The target is a plasmid stabilization system protein: MTRIELAPEVADDFEWILDHLDHYRANDPAARIREIIDAIGVLASNPLIGRPTDNDNRELVIGRRSHGYLALYRYVAGIDTVFVLAVRSQREAGFER

The starting binder is a nanobody, numbered sequentially along its chain: EVQLVESGGGVVQPGRSLRLSCAASGFTFGEYAMHWVRQAPGKGLEWIGYIYMFVYTVYNPSLKSLVTISRDDSTNTLYLQMNSLRAEDTAIYYCAKLEGKNIHLTSPADLDYWGKGTLVTVSS

All the structures and outcomes here come from computer predictions of the binding interface, not from measurements.

How would you characterise the impact of H104F on the bound state?

Result: It is predicted to be stabilised. With His104 in its CDR3 loop, the starting nanobody has no reliable placement on the target. With Phe104 it settles into place, the new ring lying against the target's Ile4, Ile37, Ile40 and Gly41. This greasy patch probably suits phenylalanine better than the smaller, more polar histidine. The variant becomes the incumbent, the best design so far and the base for further mutations.

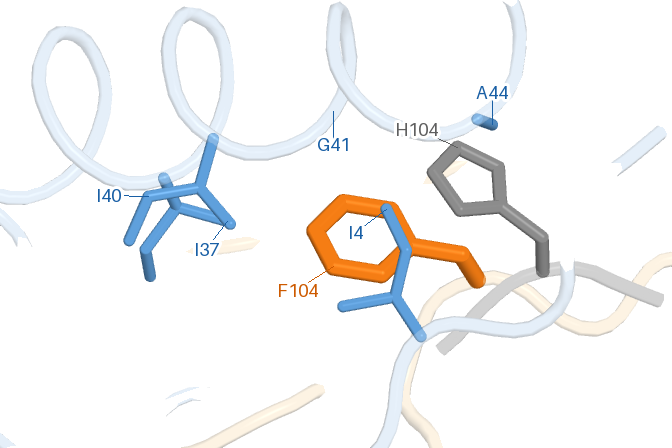
H104F beside target Ile4, Ile37, Ile40 and Gly41, with the old side chain gray, the new one orange and target residues blue. Only one of the repeated predictions is pictured each time, with dashes for its possible hydrogen bonds; only those that persist from model to model count as bonds in the text.

Relative to the incumbent, is the Y56F variant a tighter or a looser binder?

Result: Much looser, by prediction. Tyr56 in the binder's CDR2 rests against target Arg34 and Ile37 and hydrogen bonds to Asp38. Phenylalanine keeps the ring but lacks the hydroxyl, and the variant no longer docks convincingly. That suggests the polar tip matters in this design, and Tyr56 stays.

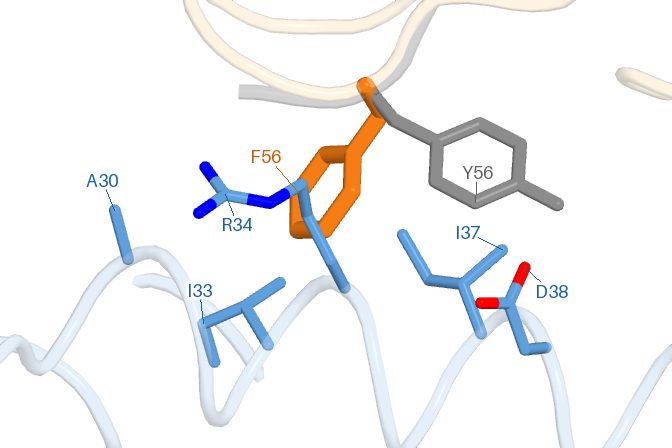
Y56F laid onto the earlier design's pose, near target Arg34, Ile37 and Asp38.

What's Y56H likely to do to binding?

Result: Likely diminish it. Histidine offers a ring and can hydrogen bond, but it is shorter than tyrosine and may struggle to reach target Asp38 while covering Arg34 and Ile37. The modelled complex is too uncertain to confirm this, and the mutation is dropped.

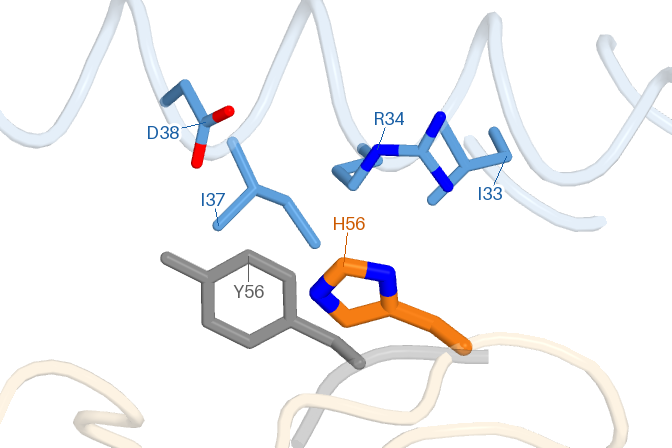
Y56H with target Ile33, Arg34, Ile37 and Asp38.

Tighter or looser binding after Y52L?

Result: Far looser in the model. The binder's Tyr52, also in CDR2, nestles against target Leu6, Phe14 and Ile37. With leucine there, no dependable binding arrangement emerges. Hydrophobicity alone seems insufficient, perhaps because spanning these residues takes a broad, flat ring. The incumbent keeps Tyr52.

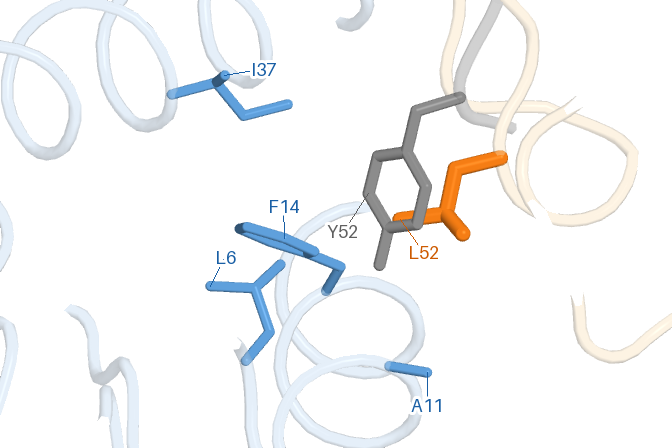
Y52L among target Leu6, Ala11, Phe14 and Ile37.

Would you expect F104L to loosen this binder's hold on the target?

Result: Yes, the predicted hold loosens. Leucine is chemically compatible with the target isoleucines around Phe104, yet the binder's position becomes uncertain. A flat ring may lie more closely over the surface at target Gly41 than a branched chain can. Phe104 is retained.

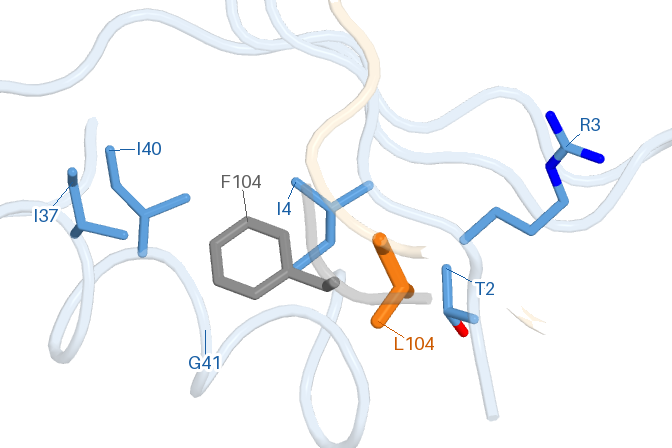
F104L next to target Ile4, Ile37, Ile40 and Gly41.

How does Y56R affect the bound state?

Result: It is strongly destabilised in the prediction. Arginine could in principle pair with target Asp38, the hydrogen bond partner of Tyr56, but it also brings a bulky positive group close to target Arg34. The variant has no trustworthy docked structure, so the cause remains open. The incumbent stands.

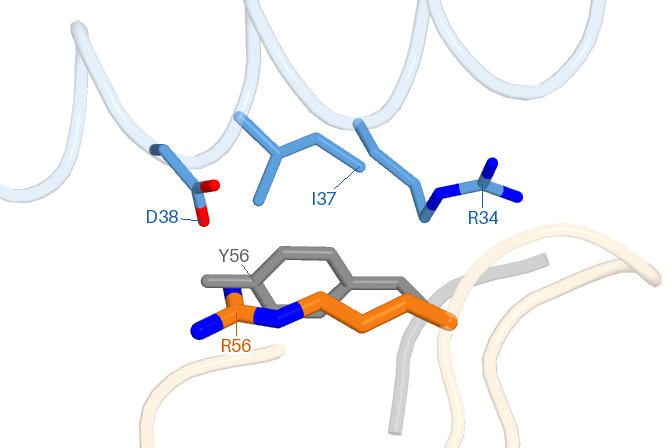
Y56R alongside target Arg34, Ile37 and Asp38.

Compared with the incumbent, does the G30R variant bind more tightly or more loosely?

Result: Far more tightly, as computed. Gly30 in the binder's CDR1 makes no consistent contact, whereas Arg30 forms salt bridges with Asp12 and Glu15. These acids sit about a turn apart on a target helix, well placed to share a long, positive side chain.

Elsewhere, binder Met53 now meets target Glu15, Lys101 meets target Leu6 and Ile103 meets target Ile37, while binder Asn102 loses a backbone hydrogen bond to Glu5. The new charge pairing plausibly anchors the wider interface. G30R joins H104F in the incumbent.

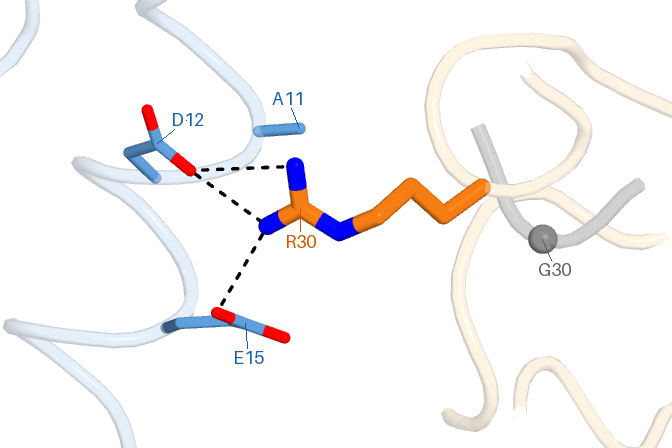
G30R with target Ala11, Asp12 and Glu15.

What is V55L likely to do to binding?

Result: Likely next to nothing. Val55 in the binder's CDR2 touches target Leu18, Ala30 and Ile33, and leucine touches the same residues. Its extra carbon appears to be accommodated without adding anything useful, so Val55 remains.

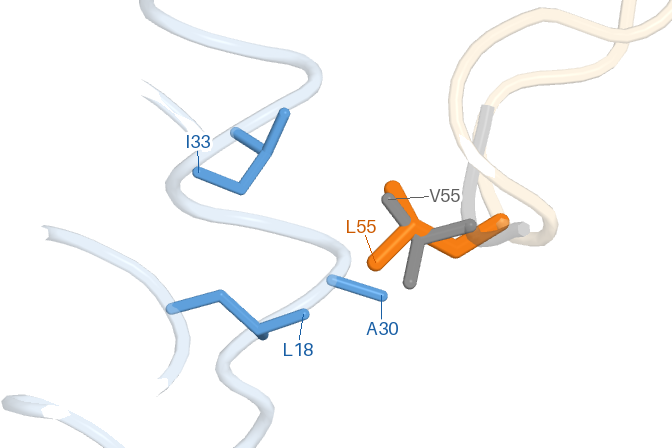
V55L beside target Leu18, Ala30 and Ile33.

Is binding tighter or looser after Y56K?

Result: Neither, really, according to the prediction. Lysine keeps tyrosine's contacts with target Arg34 and Ile37 and replaces the hydrogen bond to Asp38 with a salt bridge. The backbone of binder Val55 also gains a hydrogen bond to Arg34.

A slim hydrocarbon chain with a charged tip can apparently stand in for a ring with a hydroxyl. Arginine was tried here before Arg30 was present, so the two basic residues cannot be compared directly. With no clear gain, Tyr56 stays.

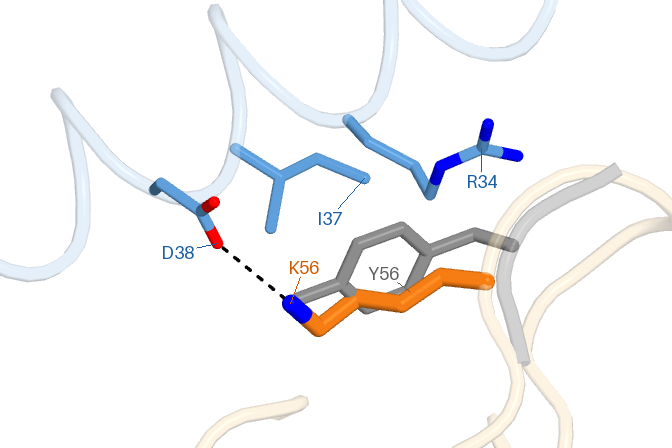
Y56K near target Arg34, Ile37 and Asp38.

Would you expect M53L to loosen the binder's hold?

Result: No, it is predicted to tighten it. Met53 in the binder's CDR2 lies against target Ala11, Phe14 and Glu15, while Leu53 keeps only Phe14. The contacts alone do not explain the gain, though leucine is less flexible and may give up less freedom on binding. M53L is carried forward.

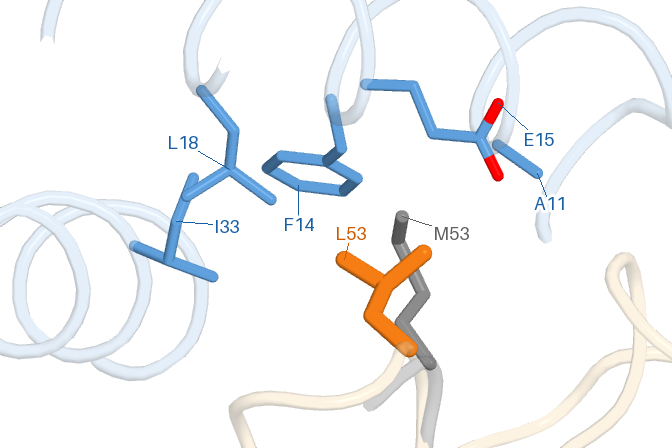
M53L with target Ala11, Phe14, Glu15 and Leu18.

What impact does Y52P have on the bound state?

Result: The modelled complex is severely destabilised. The ring that meets target Leu6, Phe14 and Ile37 is gone, and the binder can no longer be placed with any certainty. Proline may also distort the CDR2 backbone, but since leucine fares badly too, losing the ring is the simpler explanation. Tyr52 is kept.

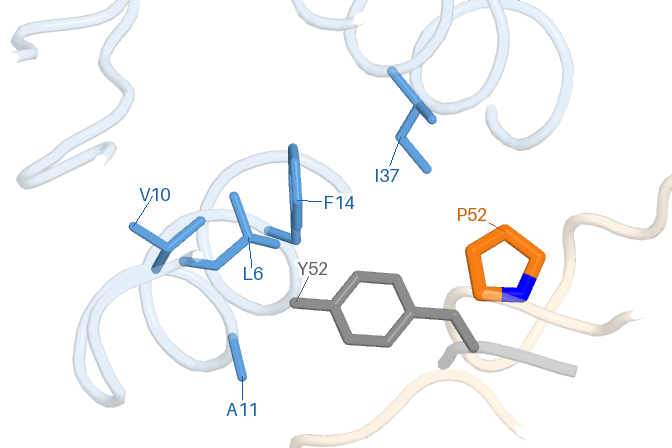
Y52P among target Leu6, Val10, Phe14 and Ile37.

Relative to the incumbent, is the Y56V variant a tighter or a looser binder?

Result: A much looser one, by prediction. In this incumbent, Tyr56 leans on target Arg34 and Ile37, though its hydrogen bond to Asp38 is not seen. Valine touches Ile33 and Arg34 but loses Ile37.

Other contacts go too: binder Glu31 with target Pro8, binder Val55 with target Ile33, and the backbone hydrogen bond between binder Lys101 and target Leu6. A short side chain here seems to unsettle all the binding loops, and the mutation is set aside.

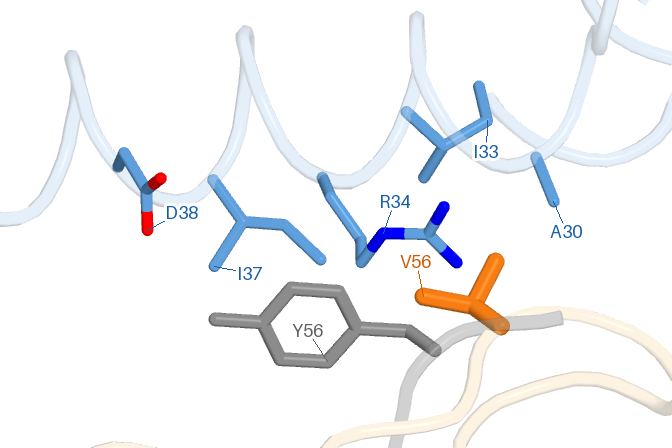
Y56V beside target Ile33, Arg34, Ile37 and Asp38.

What's the likely effect of F104S on binding?

Result: It likely weakens it. Serine gives up the hydrophobic patch under Phe104 and hydrogen bonds to target Glu5 instead, and the binder shifts. Its Arg30 loses the salt bridge to target Asp12, and its Tyr56 leaves Arg34. Binder Glu31 moves from target Pro8 to Glu15, close to the like charge of Asp12. A new contact between binder Phe54 and target Ala30 apparently cannot compensate. Phe104, which seems to hold the interface in register, remains.

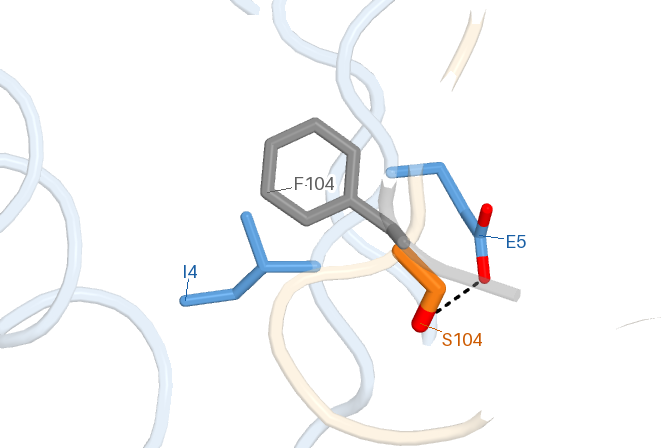
F104S near target Ile4 and Glu5, with the old binder laid onto the new pose.

Tighter or looser binding after E31R?

Result: Looser, as modelled. Glu31 in the binder's CDR1 rests on target Pro8. Arginine keeps that contact, adds Ala11 and forms a salt bridge with Asp12, so the contacts do not account for the loss. One possibility is that it competes with the neighbouring binder Arg30, which already pairs with Asp12. Glu31 stays.

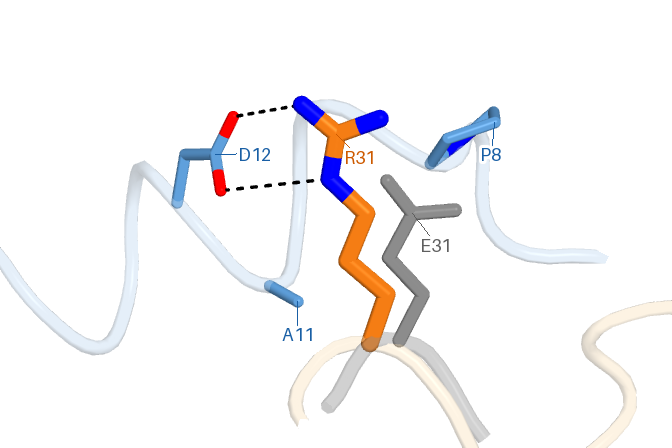
E31R with target Pro8, Ala11 and Asp12.

Would you expect Y56H to loosen the hold now that the binder carries Arg30 and Leu53?

Result: Yes, it again loosens in the prediction. This time the complex is well defined, with His56 touching target Ile33 as well as Arg34 and Ile37. However, hydrogen bonds disappear between binder Thr57 and target Arg34, binder Lys101 and target Leu6, and binder Asn102 and target Ile4. The smaller ring may seat the binder a little differently, at a cost to bonds elsewhere. The incumbent is unchanged.

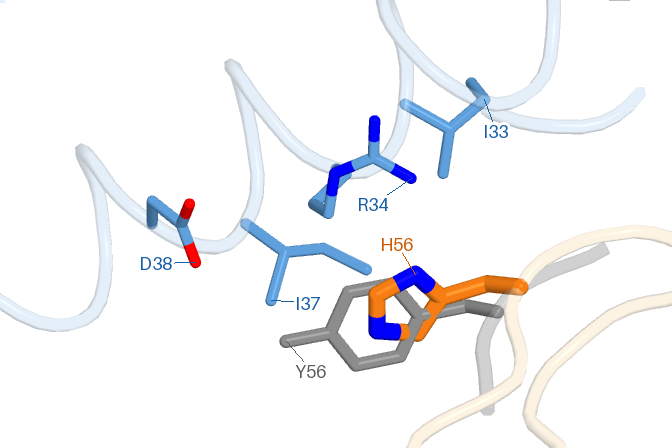
Y56H alongside target Ile33, Arg34, Ile37 and Asp38.

How would you characterise the impact of K101R on the bound state?

Result: It is computed to be stabilised. Like lysine, Arg101 in the binder's CDR3 lies against target Leu6 and Pro8 and uses its backbone to hydrogen bond with Glu5 and the backbone of Leu6. The only contact change is that binder Asn102 stops packing against target Ile4, which leaves the gain unexplained. K101R is kept.

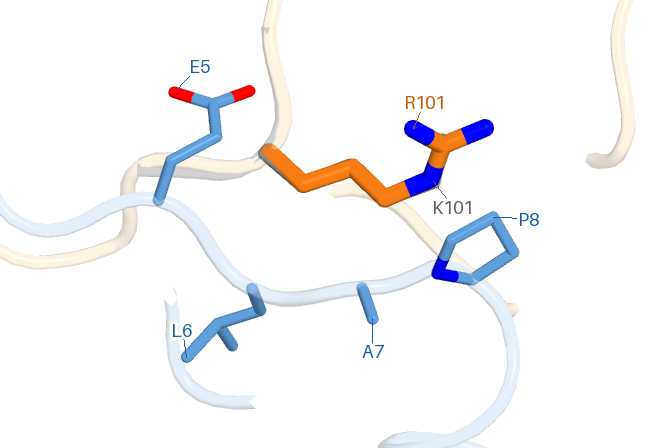
K101R next to target Glu5, Leu6, Ala7 and Pro8.

The best design overall is H104F+G30R+M53L+K101R, predicted to bind far better than the start and with a well-defined interface: EVQLVESGGGVVQPGRSLRLSCAASGFTFREYAMHWVRQAPGKGLEWIGYIYLFVYTVYNPSLKSLVTISRDDSTNTLYLQMNSLRAEDTAIYYCAKLEGRNIFLTSPADLDYWGKGTLVTVSS

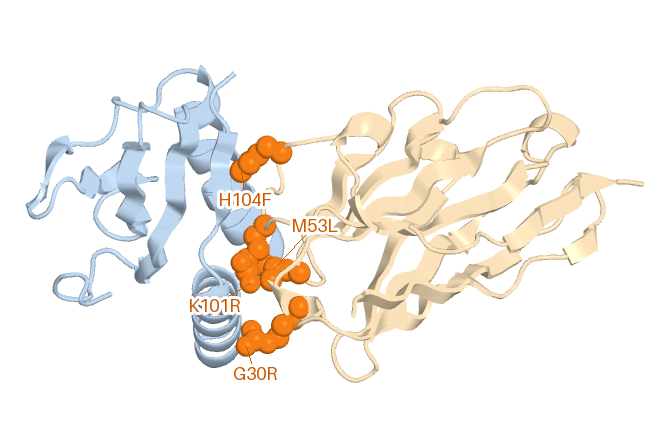
The final complex, with the target pale blue, the binder pale orange and the side chains changed by H104F+G30R+M53L+K101R as orange spheres.

Against this target, the predictions favor aromatic rings on the hydrophobic surface around its Ile37. Binder position 104 does best with phenylalanine over target Ile4, Ile37, Ile40 and Gly41, and position 52 with tyrosine against target Leu6, Phe14 and Ile37. Position 56 appears to need reach and a polar tip, to lie along target Arg34 and Ile37 and approach Asp38. Tyrosine serves, as does lysine in a binder carrying Arg30.

Around that core, they favor arginine at binder position 30 for target Asp12 and Glu15, leucine at 53 against target Phe14, and either valine or leucine at 55. Arginine is preferred to lysine at 101, where the binder's backbone pairs with the target strand at Leu6.

The choices to avoid, by prediction, are histidine, leucine or serine at 104, leucine or proline at 52, and histidine or valine at 56, where phenylalanine and arginine also fare badly in a binder lacking Arg30. A second arginine at 31 is disfavored as well, despite its salt bridge.